# Reading the interface between a minibinder and shikimate kinase

The target is shikimate kinase from Gudongella, an enzyme of the pathway that makes aromatic amino acids. The sequence shown may cover just one domain.

Target sequence: MKNIVLIGMSGVGKSVKGRFLAKNMGWRFLDTDKMISDEMGMTIEEIFEKYGEPYFREKEKEILRAAMSGENTVISTGGGIILDPENVKLMKEQGIVFFLHGSIDSIASNIESSSIARPLLAGDGELRDRIERLYRSREALYYSSCHMAIHLDGMTRSEFSRKIKDSYRKLLTC

The binder is a 63-residue miniprotein.

Starting sequence: MSESERYVRRVLRFLRRRYFSDSFELDEELREVLDAAARAIKNGSDDDLDRLRRALNRFLKSR

Folding the sequences together gives this model.
Amino acid sequence: MKNIVLIGMSGVGKSVKGRFLAKNMGWRFLDTDKMISDEMGMTIEEIFEKYGEPYFREKEKEILRAAMSGENTVISTGGGIILDPENVKLMKEQGIVFFLHGSIDSIASNIESSSIARPLLAGDGELRDRIERLYRSREALYYSSCHMAIHLDGMTRSEFSRKIKDSYRKLLTC
Amino acid sequence: MSESERYVRRVLRFLRRRYFSDSFELDEELREVLDAAARAIKNGSDDDLDRLRRALNRFLKSR
Repeated sequence: MKNIVLIGMSGVGKSVKGRFLAKNMGWRFLDTDKMISDEMGMTIEEIFEKYGEPYFREKEKEILRAAMSGENTVISTGGGIILDPENVKLMKEQGIVFFLHGSIDSIASNIESSSIARPLLAGDGELRDRIERLYRSREALYYSSCHMAIHLDGMTRSEFSRKIKDSYRKLLTC
Repeated sequence: MSESERYVRRVLRFLRRRYFSDSFELDEELREVLDAAARAIKNGSDDDLDRLRRALNRFLKSR
């Protein structure tokens, strides 16, 4: 069956919710950022520091091709996956793409409780404002790149999984 | 901010108020608006703004 692809801001819960969904479906779960860092033996922050963002984006493109090559897989993607139109084309050709959206406050809370540094959110000023600015710069791309947008506020993991499965079945028949 | 940035922000604010508060499936007309908006943010050319205006008109007629 066609893959399920999750796009959206870092910190929105793609990996946690995607892993739960994959388990419920009996599918594989892949996280493109984890695949990159495992392959390189480095954190995403270290890759940005040593090699820069353009290098990371080429690695991201390569990893996405590998992740999308199979079937019956839930794929959680990095927040910037949609910046390259070739990535969007591949995801739509070989998967059904869901944009996961949550409140800026919940995204900020998740990031603050995480030990994972996020290079594109580094800087002075309040984290919430930096997250909002990054989101607004990508908002149109997220929506234009997906088959369906999912509003996460107030949704449990079980409700999320049911919503995705019902929507996926409908989108396959279209 | 530039005139093109102001126009794109107005379009996105309009869509946010009407469509982005819930889960929804993207249809072709809305996708065309959002794709044109994304290109206008990146490039800011008069051609990109014209594409956005035309896409928005088609979208509004489709509702």

The site combines a helical stretch of the target (Arg136 to Ser144), a loop (Cys146 and His147) and a strand (Met148 to His151), with Leu171 nearby. The binder presents two helices and, between them, a short strand flanked by loops.

Every structure and outcome here is computed, and none is measured. Each mutant is made from, and compared with, the working design, meaning the best one so far.

## 1. Ala38 to His

Problem: What happens when Ala38, in the binder's second helix, becomes His?

Solution: The replacement is predicted to be tolerated, with little change. Alanine rests against target Ala140 and Leu141, while histidine keeps only Leu141. Binder Leu34 now reaches Ala140 and binder Asp35 hydrogen-bonds to target Ser144, which may offset the loss. Ala38 stays.

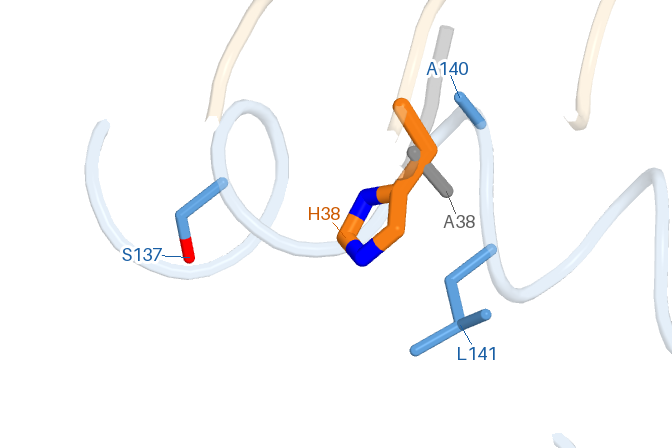
Ala38 to His near Ser137, Ala140 and Leu141, with the old side chain gray, the new one orange and target residues blue. Each close-up shows one of several predicted models, with close polar atoms joined by dashes; a bond that most other predictions lack is treated as absent in the text.

## 2. Phe24 to Glu

Problem: How does the binder's strand respond to Glu in place of Phe24?

Solution: This is predicted to be severely damaging, and the mutant has no reliable placement on the target. Phe24 lies against target Tyr143 and Ala149 and shares a backbone hydrogen bond with Ala149. A charged carboxylate probably suits that largely nonpolar surface poorly. Phe24 stays.

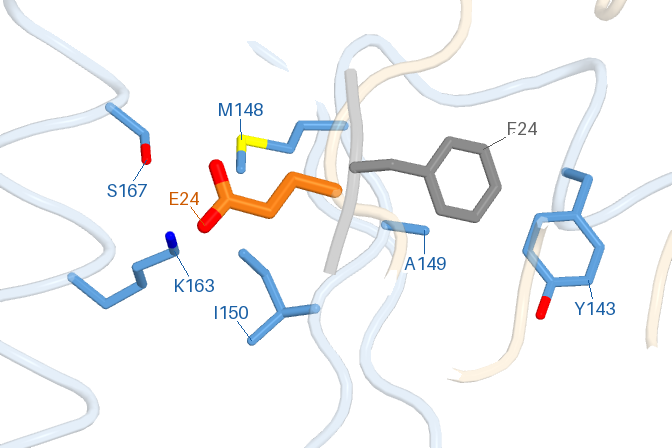
Phe24 to Glu, overlaid on the working design's pose, near target Tyr143, Ala149 and Ile150.

## 3. Ser21 to Gly

Problem: What follows from changing Ser21, in the loop before the binder's strand, to Gly?

Solution: The change is predicted to be strongly advantageous. Both residues only graze target His151, and the added contact between binder Leu34 and target Ala140 hardly explains so large a gain. Glycine allows backbone angles that other residues resist, so it may ease the turn into the strand. Gly21 enters the working design.

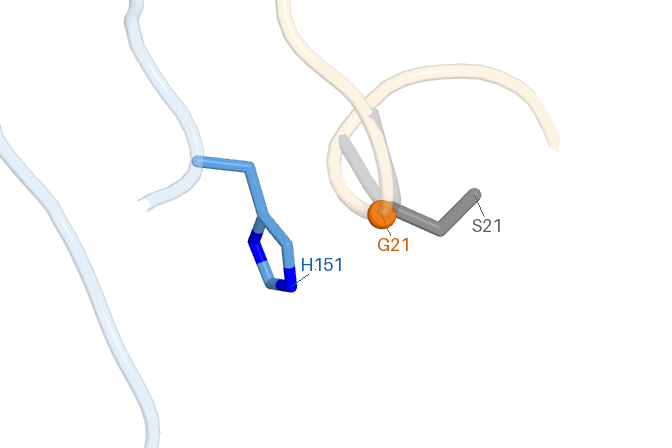
Ser21 to Gly beside target His151.

## 4. Arg16 to Met and Phe20 to Leu

Problem: What if Arg16 in the binder's first helix becomes Met while Phe20 in the following loop becomes Leu?

Solution: Together they are predicted to be highly damaging, leaving no trustworthy pose. Arg16 forms a salt bridge with target Glu139 and leans on Arg136 despite their like charges. Phe20 meets target Glu139 and Tyr143. The mutant gives up both the charge and the ring, and either loss could be responsible. Neither replacement is kept.

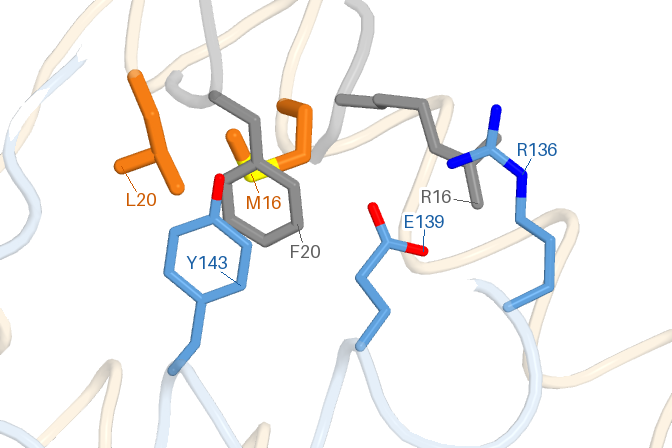
Arg16 to Met and Phe20 to Leu, overlaid on the working design's pose, near target Arg136, Glu139 and Tyr143.

## 5. Leu34 to Met

Problem: How does Met compare with Leu34 in the binder's second helix?

Solution: Methionine is predicted to be advantageous. It covers the same target residues, Ala140, Tyr143 and Ser144, while binder Leu26 gains contact with target Met148. The flexible, unbranched side chain may settle more comfortably against the target helix. Met34 is carried forward.

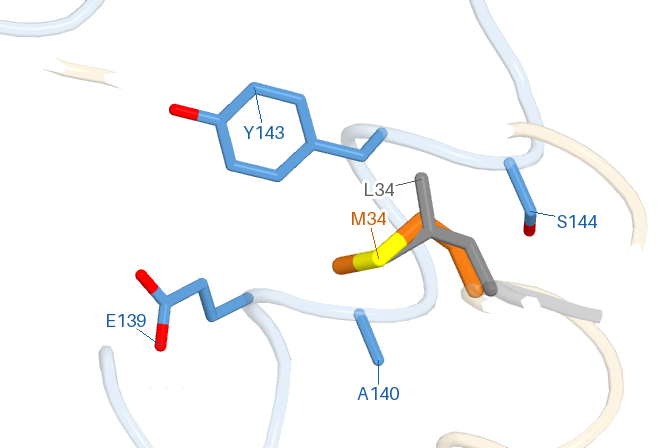
Leu34 to Met near target Ala140, Tyr143 and Ser144.

## 6. Ala38 to Trp

Problem: What does Trp do in place of binder Ala38?

Solution: It is predicted to be tolerated, with no real gain. Like histidine, it touches target Leu141 and lets go of Ala140. That both rings are accepted suggests a position at the rim of the interface, with room to spare. The working design keeps alanine.

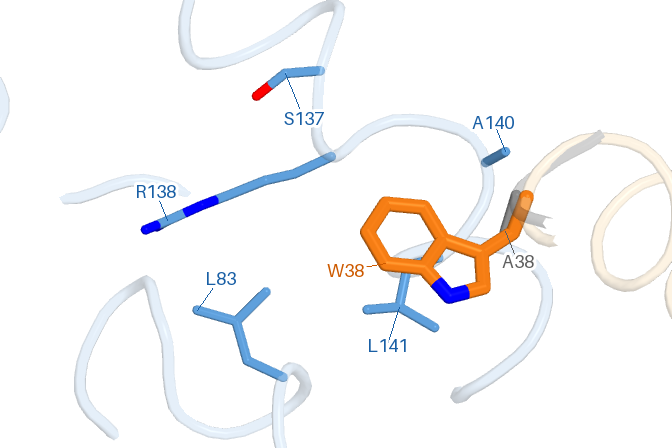
Ala38 to Trp near target Ser137, Ala140 and Leu141.

## 7. Leu26 to Phe

Problem: What is the effect of Phe at binder Leu26, in the loop after the strand?

Solution: The effect is predicted to be very damaging, and no dependable complex emerges. Leu26 nestles among target Tyr143, Cys146 and Met148, with its backbone hydrogen-bonded to that of His147. A rigid ring is probably too bulky for this space. Leu26 stays.

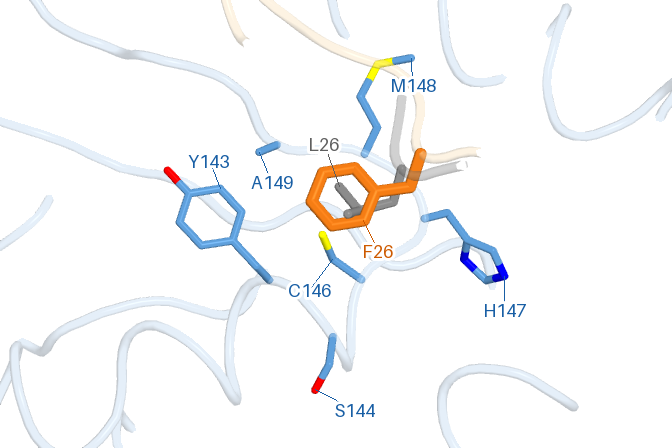
Leu26 to Phe near target Tyr143, Cys146, His147 and Met148.

## 8. Phe20 to Tyr and Phe24 to Pro

Problem: How does the binder fare with Tyr at loop position 20 and Pro at strand position 24?

Solution: The pair is predicted to be severely damaging, and the binder's position becomes uncertain. Both phenylalanines normally contact target Tyr143. Proline lacks an amide hydrogen and distorts strands, so it could break the backbone pairing with target Ala149. The tyrosine's added hydroxyl cannot be judged separately. Both replacements are dropped.

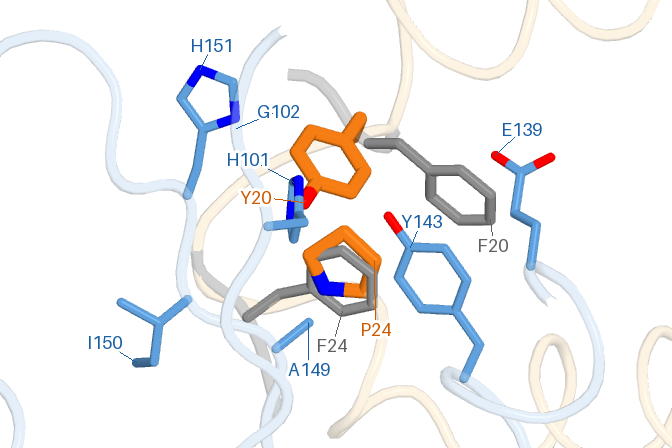
Phe20 to Tyr and Phe24 to Pro, overlaid on the working design's pose, near target Glu139, Tyr143 and Ala149.

## 9. Leu26 to Ile

Problem: What happens when binder loop residue Leu26 becomes its isomer, Ile?

Solution: The mutant is predicted to be tolerated, about level with the working design. Isoleucine keeps target Cys146 and the backbone bond to His147, and trades packing on Tyr143 and Met148 for packing on His147. Binder Arg31 loses its hydrogen bond to the Cys146 backbone at little apparent cost. Leucine remains.

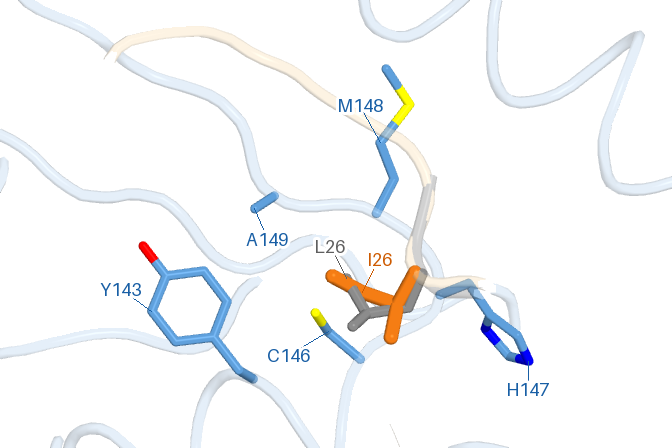
Leu26 to Ile near target Tyr143, Cys146, His147 and Met148.

## 10. Leu12 to Phe

Problem: What comes of replacing Leu12, in the binder's first helix, with Phe?

Solution: This replacement is predicted to be heavily damaging. Leucine merely brushes target Glu139, whereas phenylalanine presses on Glu139, Ala140 and Tyr143. Meanwhile binder Arg16 loses its packing on target Arg136, Leu26 loses Met148, and Met34 loses Ala140. The ring seems to wedge in at its neighbors' expense, so added contact need not mean a better fit. Leu12 stays.

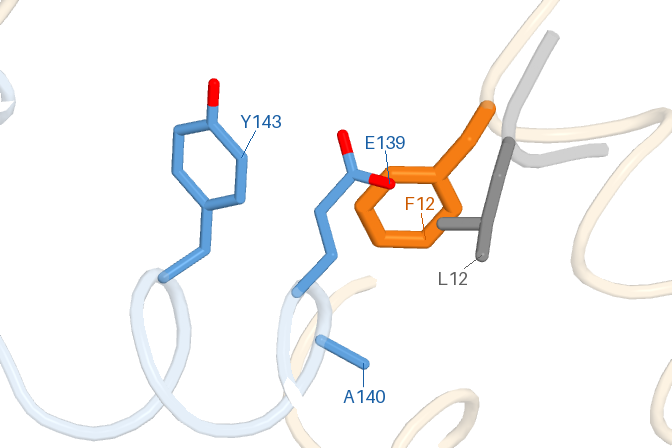
Leu12 to Phe near target Glu139, Ala140 and Tyr143.

## 11. Arg16 to Val and Phe20 to Leu

Problem: What results from Val at binder helix position 16 combined with Leu at loop position 20?

Solution: The combination is predicted to be highly damaging, without a credible docking arrangement. Valine cannot make the salt bridge to target Glu139 and is a poor helix former, while leucine removes the ring beside target Tyr143. As in mutant 4, the blame cannot be divided. The working design is unchanged.

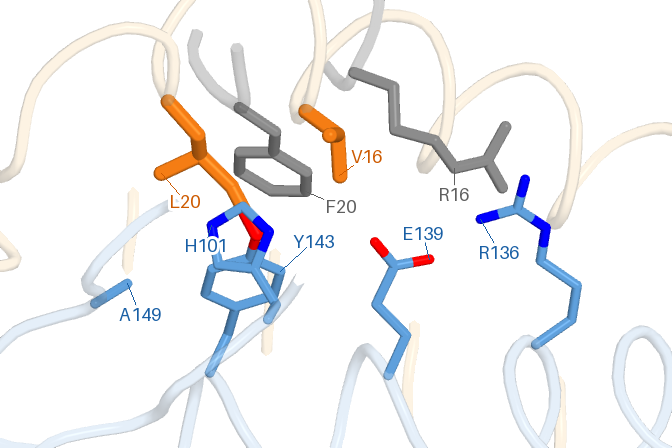
Arg16 to Val and Phe20 to Leu near target Arg136, Glu139 and Tyr143.

## 12. Phe20 to Trp

Problem: How does Trp serve in place of Phe20 in the binder's loop?

Solution: Tryptophan is predicted to be strongly damaging. It still lies on target Tyr143 and even hydrogen-bonds to it, but the surroundings shift. Binder Asp22 replaces Ser23 in bonding to the target His151 backbone, Ser23 bonds to Lys163, and Leu12 reaches Glu139. Binder Leu26 loses Cys146, and Arg16 its packing on Arg136. The larger ring may push the binder out of its preferred seat. Phe20 stays.

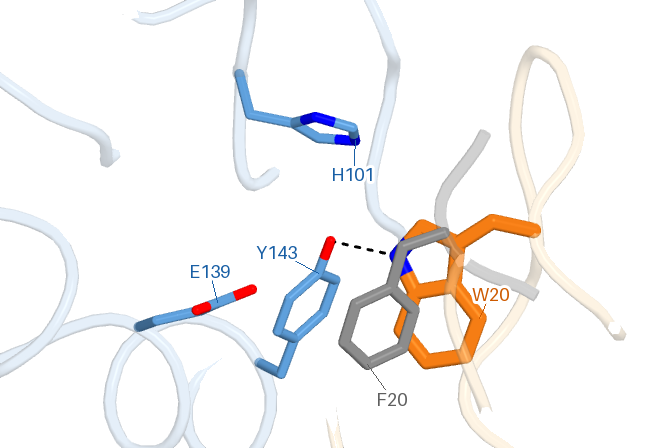
Phe20 to Trp near target His101, Glu139 and Tyr143.

## 13. Phe24 to Leu and Leu26 to Val

Problem: What if binder strand residue Phe24 becomes Leu and loop residue Leu26 becomes Val?

Solution: Jointly they are predicted to be advantageous. The backbone bonds to target Ala149 and His147 persist. Leu24 gives up packing on Tyr143 and Ala149, Val26 keeps Tyr143 and Cys146 but not Met148, and binder Arg31 loses its bond to Cys146. These losses do not explain the gain, though smaller side chains might let the backbones pair more easily. Neither replacement can be credited alone, and both join the working design.

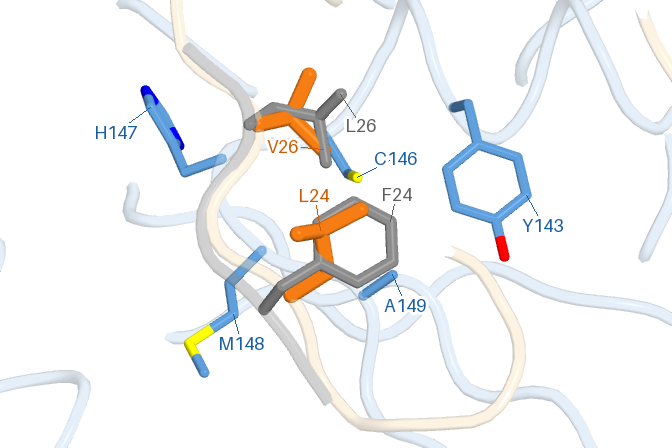
Phe24 to Leu and Leu26 to Val near target Tyr143, Cys146, His147 and Ala149.

## 14. Glu25 to Leu

Problem: What does Leu do at Glu25 in the binder's strand?

Solution: It is predicted to be tolerated, making little difference. The side chain's contact moves from target Leu171 to Met148. Binder Leu24 picks up Tyr143, Arg9 picks up Arg136, and Asp22 takes over from Ser23 at the His151 backbone. Binder Arg16 loses its packing on Arg136 and Glu139. The exchanges appear to balance, and Glu25 stays.

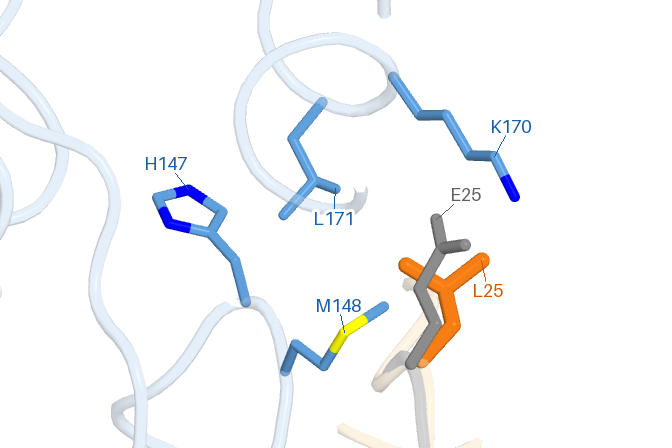
Glu25 to Leu near target Met148, Lys170 and Leu171.

## 15. Met34 to Gly

Problem: How does the binder's second helix respond when Met34 becomes Gly?

Solution: The prediction is that glycine is severely damaging, with no convincing bound pose. Nothing remains of the side chain that covers target Ala140, Tyr143 and Ser144. Glycine also tends to loosen helices, so both packing and fold may suffer. Met34 is retained.

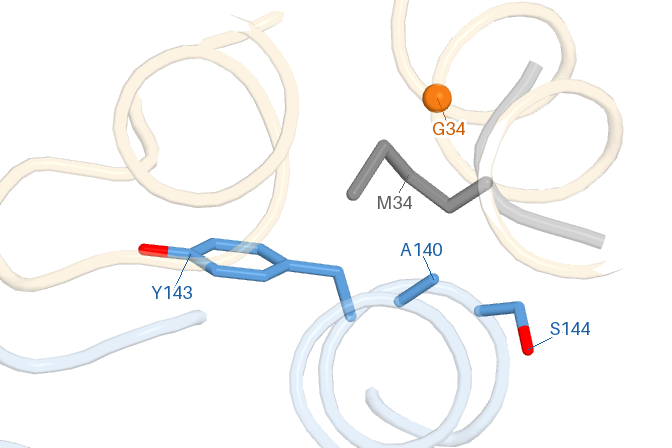
Met34 to Gly, overlaid on the working design's pose, near target Ala140, Tyr143 and Ser144.

## 16. Val26 to Ala

Problem: What follows from changing binder loop residue Val26 to Ala?

Solution: This is predicted to be very damaging, and the binder cannot be placed with confidence. A methyl group is probably too small to fill valine's space against target Tyr143 and Cys146. Together with mutant 7, this suggests a size window that admits Val, Ile and Leu. Val26 stays.

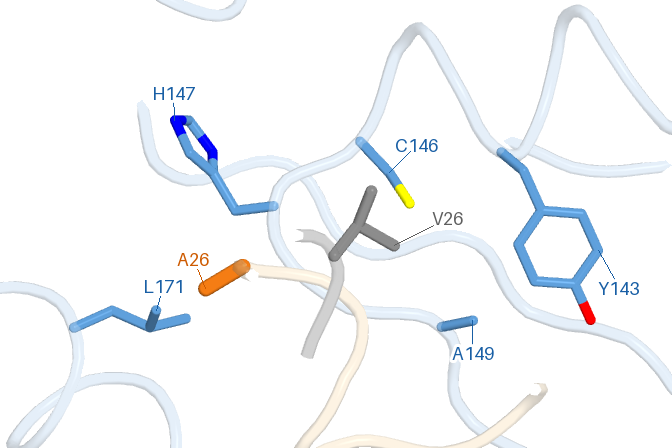
Val26 to Ala, overlaid on the working design's pose, near target Tyr143, Cys146 and His147.

## 17. Ser23 to Ile and Leu24 to Ile

Problem: What happens when binder strand residues Ser23 and Leu24 both become Ile?

Solution: The double replacement is predicted to be tolerated, with no clear shift. Ile23 touches target Ile150 and Lys163 but loses serine's bond to the His151 backbone, which binder Asp22 now engages. Ile24 keeps the Ala149 backbone bond and adds packing on Tyr143 and Ala149. Isoleucine suits strands, yet binder Arg16 loses packing on Arg136 and Glu139, perhaps cancelling any gain. Neither replacement is adopted.

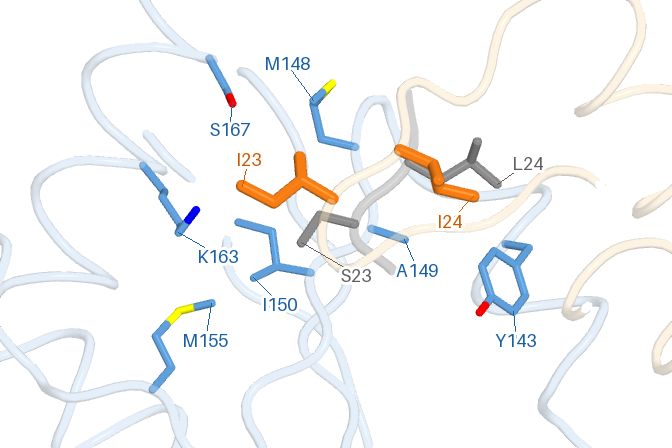
Ser23 to Ile and Leu24 to Ile near target Tyr143, Ala149, Ile150 and Lys163.

## 18. Arg16 to Val and Met34 to Ile

Problem: What is the effect of Val at position 16 and Ile at position 34, one in each binder helix?

Solution: The mutant is predicted to be heavily damaging to binding, yielding no reliable complex. Valine removes the charge that pairs with target Glu139. Isoleucine branches close to the backbone and may fit Ala140, Tyr143 and Ser144 less well than methionine. Either could account for the result, and both are discarded.

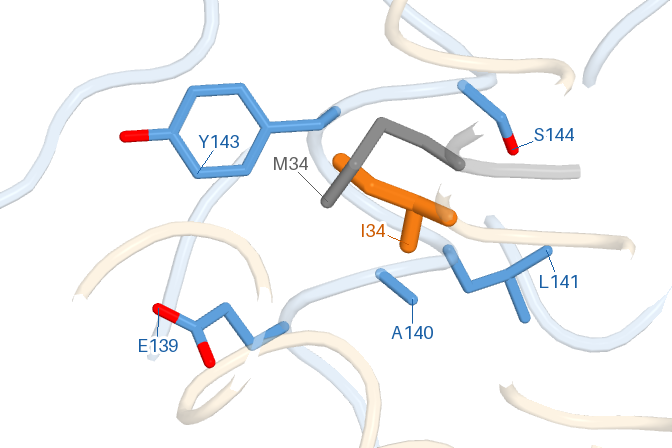
Met34 to Ile, overlaid on the working design's pose, near target Ala140, Tyr143 and Ser144.

## 19. Arg16 to Asp and Gly21 to Asp

Problem: How does the binder fare with Asp at both helix position 16 and loop position 21?

Solution: These replacements are predicted to be strongly damaging. Asp16 makes no lasting contact with the target, and its negative charge may repel Glu139. Asp21 only skims target His151, as glycine does, but may sacrifice the loop's freedom. Binder Leu24 gains contact with Tyr143, which does not make up the loss. The two effects cannot be separated, and neither replacement is kept.

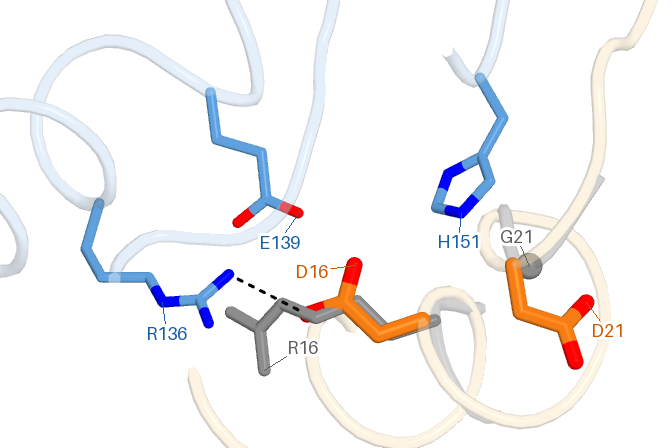
Arg16 to Asp and Gly21 to Asp near target Arg136, Glu139 and His151.

## What this target wants from a binder

The best design overall is mutant 13, which differs from the start by Ser21 to Gly, Phe24 to Leu, Leu26 to Val and Leu34 to Met. It is predicted to be far better than the starting design, and its interface is modelled with confidence.

Final sequence: MSESERYVRRVLRFLRRRYFGDSLEVDEELREVMDAAARAIKNGSDDDLDRLRRALNRFLKSR

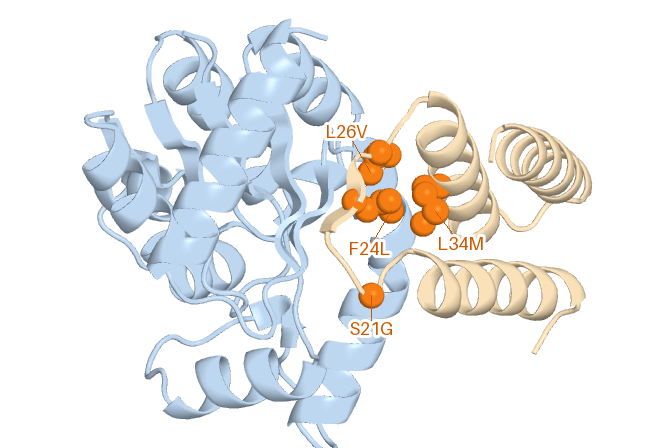
The final complex, with the target pale blue, the binder pale orange and the side chains that differ from the start as orange spheres.

The predictions favor a binder that pairs its backbone with target Ala149 and His147 and gathers nonpolar side chains of the right size around Tyr143. Binder position 24 takes Leu, Ile or Phe, position 26 a medium aliphatic residue, and position 34 Met in preference to Leu. Phe is the favored residue at 20, and Gly at 21 gives a large predicted gain, possibly through loop geometry.

The predictions also support keeping binder Arg16 opposite target Glu139. Every mutant lacking it fares much worse, although each carries a second replacement. Positions 23, 25 and 38 appear more forgiving, but the changes tried there bring no clear benefit.

They disfavor extra bulk such as Phe at 12 or 26 and Trp at 20, a negative charge at 24, and trimming to Ala at 26 or Gly at 34. Proline at 24 is also suspect, though it appears only in combination. Throughout, a close fit seems to matter more than added contact.